Engineer: The target is an EthD domain-containing protein from Pleosporales: MTTTPAKPGVIVTVLYKRTPNLHFNLSYYLSHHFPLAKKLWEPHGMTDGYMVVPKPDSEFAYTVTMHWKDIQAWEEATGDQEEMAELTGDVKNFTNEMPVFVVGNVVS

The starting nanobody, numbered sequentially along its chain, is: QVQLVESGGGLVQVGGSLRLSCVVSGSQFSNMHAGWYRQAPGKRREMVADISGFGRTKYAGSVKGRFTISRDNAKKTSYLQMNNVKPEDTGVYYCRLALLPDYWGQGTQVTVSS

Structure prediction before any mutation:
């Protein structure tokens, strides 16, 4: 117990809906967007992230689960206007789908 | 078809008060930063106030203590309460809804007259 990192205080789940006209360039996401997000957000307290491809019949084509130290870390990262502009400006390079965010405190 | 509809702009006397509202439709709201920016003629658009999804606020130094940002997540609305307005507060005020993606309203004029 004492030698491992504390479990995350906040988990953020990013959801990309499966739509008829979905474009999602997974190769670009993995090689560019995900490393960019890690570079910008890890110094603020993002401790881990997982890109997930759900089952083909899921209503979500892709999801990303991010672990954050606490809510302050998430809010500092998303409040950095220059870094957020860099991240938002890159979204058009891998998808035409607007993500949905679920942000929540870890309770167990 | 995300829409940000601003209201509450107009003329206000120096020292007076004005409340701006921004109603959001077509998008999630509660997890996003809601913000207000302003632009005076010949100047760059500047941040006035921002409120995070969990309620943390930030203010420009020039408005701190006079303006208050708030939000009502059930109504998908952000508010900017402008008190003790000054001539330098004149400009077009834009609401912003940001996380990923980033959305802007069309702007509402605020004119402070003596």
């Amino acid at each position: 117990m004492t030698t491992t990192p504390a479990k995350p205080g906040v988990i953020v789940t990013v959801l990309y809906k499966r739509t008829p006209n979905l474009h999602f360039n997974l190769s670009y996401y993995l090689s560019h967007h995900f490393p960019l997000a890690k570079k910008l957000w890890e110094p603020h307290g993002m401790t881990d992230g997982y890109m997930v491809v759900p089952k083909p019949d899921s209503e979500f084509a892709y999801t990303v689960t991010m672990h954050w130290k606490d809510i302050q870390a998430w809010e500092e990262a998303t409040g950095d206007q220059e870094e957020m502009a860099e991240l938002t400006g890159d979204v058009k390079n891998f998808t035409n789908e607007m993500p949905v965010f679920v942000v929540g405190n870890v309770v167990s | 078809q995300v829409q940000l509809v601003e209201s509450g702009g107009g003329l206000v006397q120096v020292g007076g008060s004005l409340r701006l509202s921004c109603v959001v439709s077509g998008s999630q709201f509660s997890n996003m930063h809601a913000g207000w920016y302003r632009q005076a003629p010949g100047k760059r658009r500047e941040m006035v106030a921002d409120i995070s999804g969990f309620g943390r606020t930030k203010y420009a130094g020039s408005v701190k203590g006079r303006f208050t940002i708030s939000r009502d997540n059930a109504k998908k609305t952000s508010y900017l309460q402008m008190n003790n307005v000054k001539p330098e507060d004149t400009g077009v005020y834009y609401c912003r809804l940001a996380l990923l993606p980033d959305y802007w309203g069309q702007g509402t004029q605020v004119t402070v007259s003596s």

Where does it sit?

Analyst: Across the target's helical stretch from I71 to V91 and the neighbouring loop and strand from M98 to V103. All structures and binding outcomes here are computed, not measured. Each trial is compared with the parent, the best design so far.

Engineer: In CDR1, N31 hydrogen-bonds to the backbone of target F101 and packs against target V103. Is N31→M a help, a hindrance, or neither?

Analyst: A predicted hindrance, so the parent stays. No reliable pose emerges. Methionine may be too long to sit beside that strand.

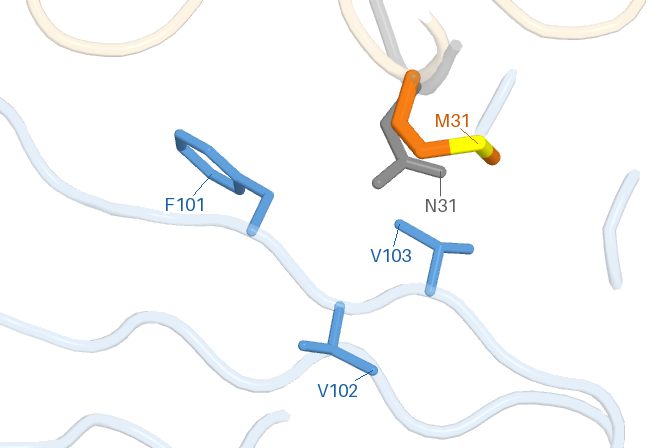
N31→M near target F101 and V103, with the old side chain gray, the new one orange and target residues blue. Only one of the repeated predictions is pictured each time, with dashes for its possible hydrogen bonds; the text follows the consensus of the predictions, so the two can differ.

Engineer: In CDR2, F54 rests on target I71, E75 and V103, and its backbone hydrogen-bonds to E75. Up, down, or flat after F54→W?

Analyst: Predicted binding goes up, giving a new parent. Tryptophan keeps those contacts, although binder K58 loses its hydrogen bond to target G79's backbone. The larger ring probably covers this hydrophobic patch more fully.

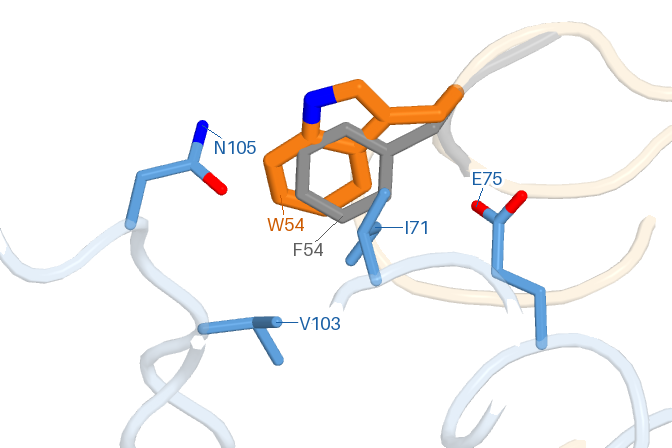
F54→W beside target I71, E75 and V103.

Engineer: H33 in CDR1 packs against and hydrogen-bonds to target T78, while W54 covers that patch. What is the net effect of H33→N/W54→F?

Analyst: A large predicted loss, with no dependable pose. This is simply the starting design with N33, which points to the histidine's importance. Asparagine may not match its reach and packing.

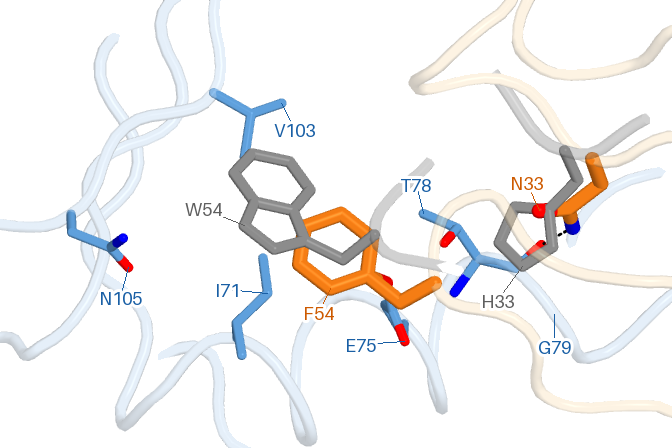
H33→N/W54→F near target I71, E75, T78 and V103.

Engineer: In CDR3, P101 lies against target M98. Keep or cut P101→S?

Analyst: Keep; predicted binding improves greatly. Serine only grazes target T88 and M98. Binder K58 regains its bond to target G79, and binder L100 leaves target T88. Those contacts hardly explain the gain, but removing proline's backbone constraint may let the loop settle.

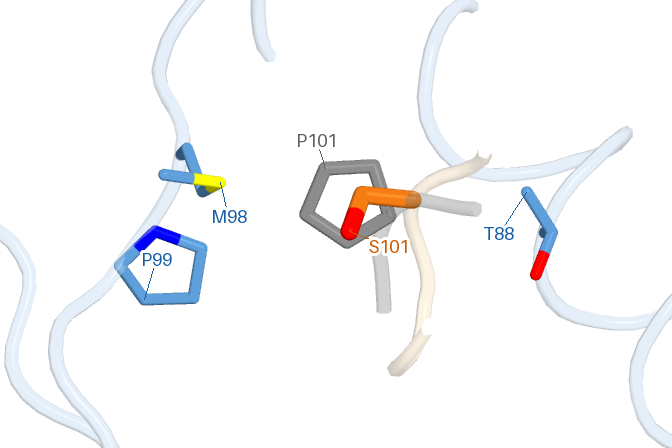
P101→S near target T88 and M98.

Engineer: Next door, D102 just brushes target T88. Does D102→M send binding up, down, or leave it flat?

Analyst: Sharply down in the prediction, so D102 stays. Methionine makes the same faint contact, but binder L100 leaves target M84 and L87 for V14. Aspartate may support the loop's shape.

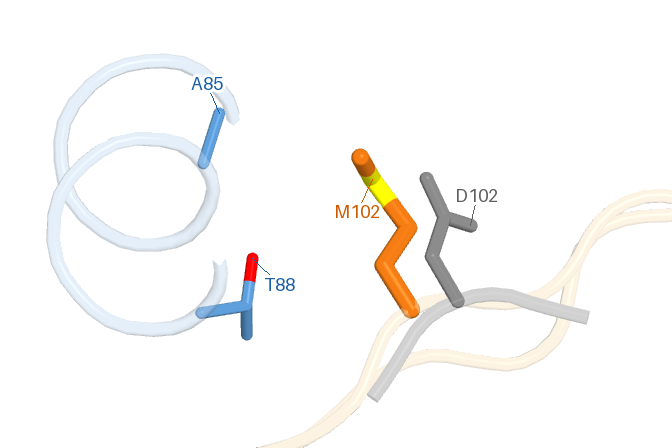
D102→M near target A85 and T88.

Engineer: R56 in CDR2 packs against target E76. Your verdict on R56→D?

Analyst: A major predicted hindrance, with no trustworthy pose. It puts a negative charge near target E75 and E76, so repulsion is the likely cause. Arginine stays.

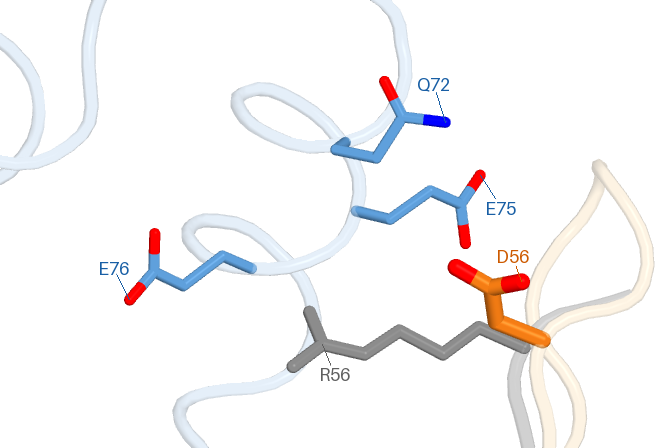
R56→D near target E75 and E76.

Engineer: In CDR3, R96 grazes target Q81, and L99 sits against target W74, T78 and F101. Which way does R96→Q/L99→P go?

Analyst: Far down, as modelled, and both are dropped. Q96 hydrogen-bonds to target Q81, P99 adds target M84, and binder H33 gains contacts, yet binder L100 loses target M84 and L87. Proline may distort the loop, though the mutations cannot be separated.

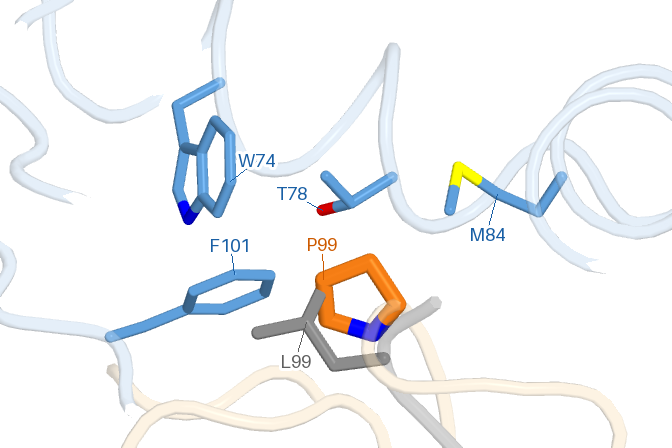
L99→P among target W74, T78, M84 and F101.

Engineer: L99 has those same partners, and S101 skims target T88 and M98. Net effect of L99→W/S101→M?

Analyst: A large predicted loss, leaving the parent unchanged. The pose becomes uncertain. Two bulkier side chains could crowd the loop, and either might be responsible.

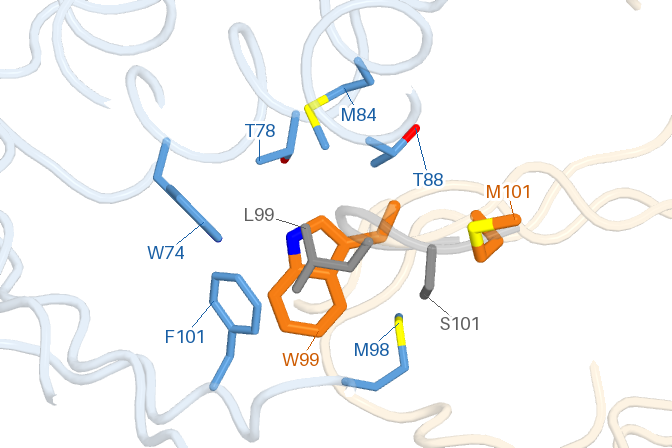
L99→W/S101→M near target W74, T78, M98 and F101.

Engineer: L100 nestles among target W41, M84, L87 and F101, and R96 grazes target Q81. Your call on R96→L/L100→I?

Analyst: Cut; predicted binding is much worse. L96 still skims target Q81, while I100 keeps target F101 but trades the other partners for M98 and P99. Isoleucine branches close to the backbone and may fit the pocket poorly, although losing arginine could also matter.

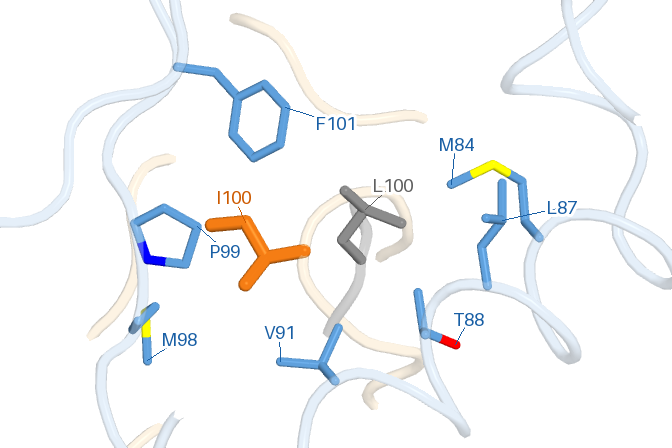
L100→I near target M84, L87, M98, P99 and F101.

Engineer: S52 in CDR2 hydrogen-bonds to target E75. Up, down, or flat for S52→G?

Analyst: Up in the prediction, and this becomes the parent. Glycine hardly contacts target E75, and binder K58 loses its bond to target G79. However, the backbones of binder G53, G55 and R56 now all hydrogen-bond to E75. Removing the side chain apparently lets the loop close around the carboxylate.

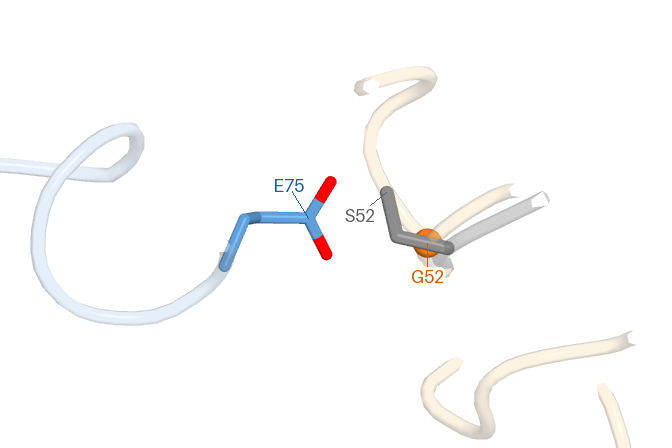
S52→G beside target E75.

Engineer: Back to L99, against target W74, T78 and F101. Does L99→V help or hinder?

Analyst: It is predicted to hinder, so leucine stays. Valine keeps those partners and binder Y103 picks up target M98, but binder L100 loses target W41 and M84. The shorter side chain seems to unseat its neighbour.

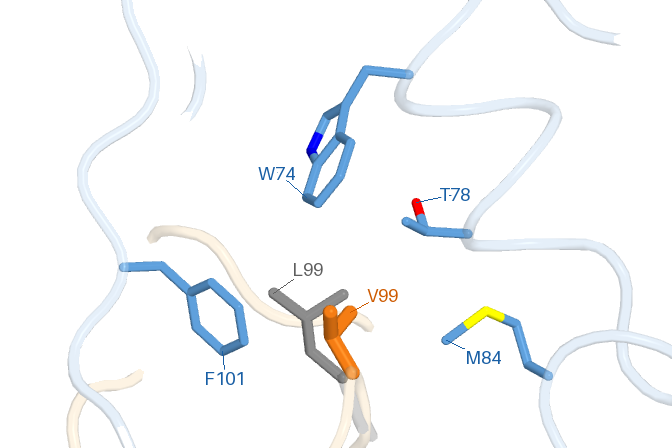
L99→V among target W74, T78 and F101.

Engineer: G53 bonds to target E75 through its backbone. Up, down, or flat after G53→I?

Analyst: Steeply down in the model, without a reliable pose, so glycine stays. The turn probably lacks room for isoleucine, or needs backbone angles that suit glycine.

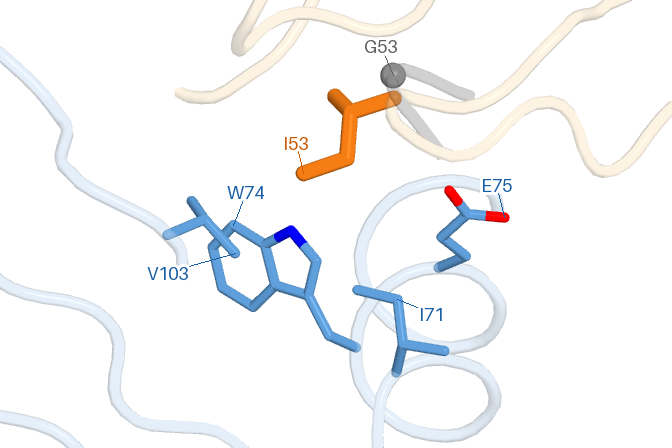
G53→I near target I71, W74 and E75.

Engineer: W54 covers target I71, E75, V103 and G104, and S101 now packs against target M98. Net effect of W54→Y/S101→F?

Analyst: A predicted net loss, so neither is kept. Tyrosine gives up target G104 but hydrogen-bonds to target V103's backbone. The new phenylalanine spreads over target V91 and T95 through P99, while binder L100 loses target W41, M84 and L87. Broader contact may not repay vacating that pocket, though neither mutation is isolated.

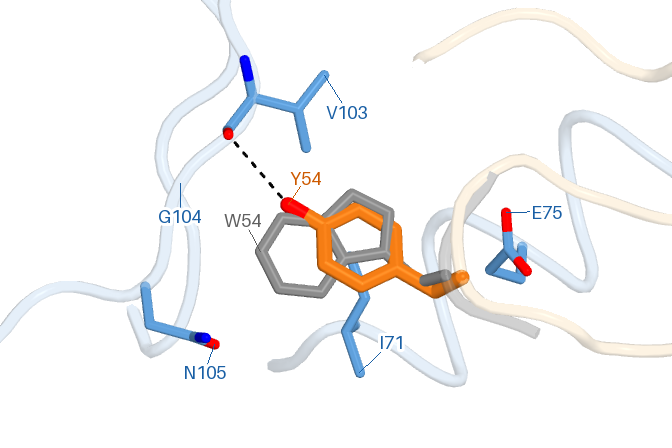
W54→Y near target I71, E75, V103 and G104.

Engineer: N31 still bonds to target F101's backbone and touches target V103, while K58 in CDR2 grazes target G79. Keep or cut N31→V/K58→L?

Analyst: Keep both; predicted binding improves. V31 only brushes target F101, and L58 target G79. Binder Q28 gains packing on target F101 but loses a bond to target P99's backbone, and binder W54 swaps target G104 for W74. The gain may come from this repacking, and neither mutation can claim it alone. N31's hydrogen bond appears dispensable.

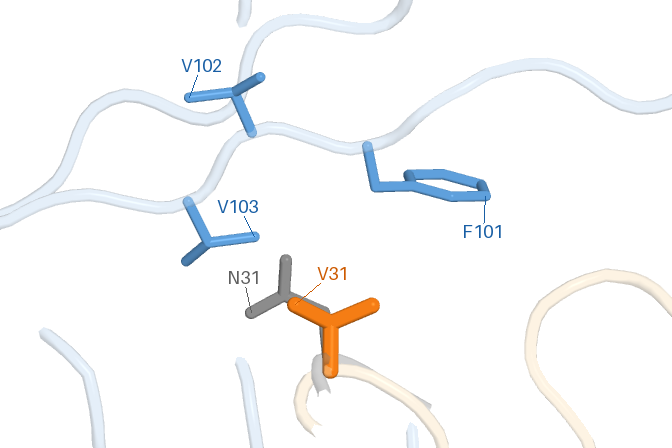
N31→V near target F101 and V103.

Engineer: L58 skims target G79, and S101 rests on target M98. Which way does L58→M/S101→P move binding?

Analyst: Down, by prediction, and the parent stands. Both positions keep their contacts, and binder L100 adds target T88. Proline is the likelier cause, since replacing it helps earlier, but methionine may contribute.

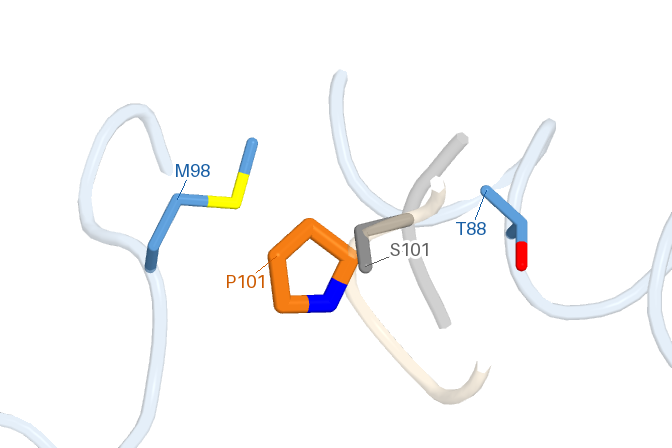
S101→P near target T88 and M98.

Engineer: W54 now spans target I71, W74, E75 and V103. Your verdict on W54→I?

Analyst: A large predicted hindrance. Isoleucine loses target W74 and V103, although binder V31 picks up the latter. Its own backbone bond to target E75 survives, but those from binder G55 and R56 go. A broad ring seems to both cover the patch and steady the turn.

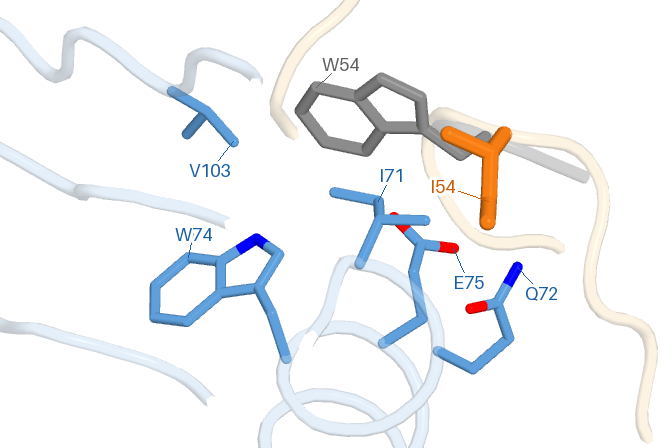
W54→I near target I71, W74, E75 and V103.

Engineer: Which design comes out best overall?

Analyst: The one carrying N31→V/S52→G/F54→W/K58→L/P101→S. It has a confidently modelled interface and is predicted to bind far better than the start.

Its sequence is: QVQLVESGGGLVQVGGSLRLSCVVSGSQFSVMHAGWYRQAPGKRREMVADIGGWGRTLYAGSVKGRFTISRDNAKKTSYLQMNNVKPEDTGVYYCRLALLSDYWGQGTQVTVSS

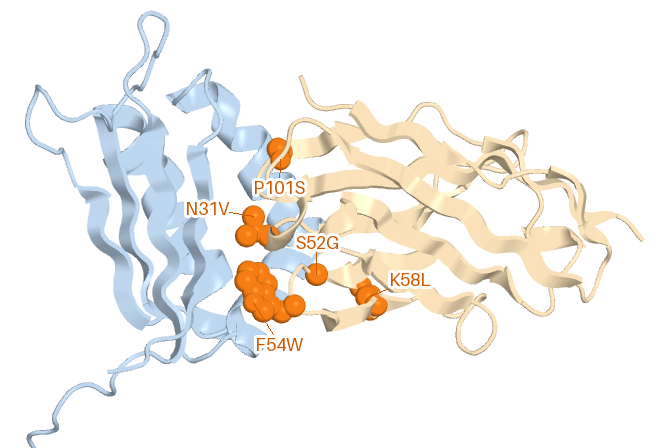
The final complex, with the target pale blue, the binder pale orange and the changed side chains as orange spheres.

Engineer: So what does this target want from a binder?

Analyst: The predictions favor a CDR2 turn that wraps target E75 in backbone hydrogen bonds. That means glycines at 52 and 53, tryptophan at 54 over the hydrophobic patch, and arginine at 56 beside target E76.

In CDR3, they favor L99 against target W74, T78 and F101, and L100 among target W41, M84, L87 and F101, followed by a small serine and D102. Binder H33 holds target T78, binder Q28 lies along the target strand, and binder Y37 and R96 hydrogen-bond to target Q81. Binder V31 and L58 are supported only as a pair.

They disfavor methionine at 31, asparagine at 33, bulk at 53, a smaller aliphatic residue at 54, negative charge at 56 and proline at 101. Variants that pull binder L100 from its pocket consistently fare worse in the predictions, even when they add contacts elsewhere.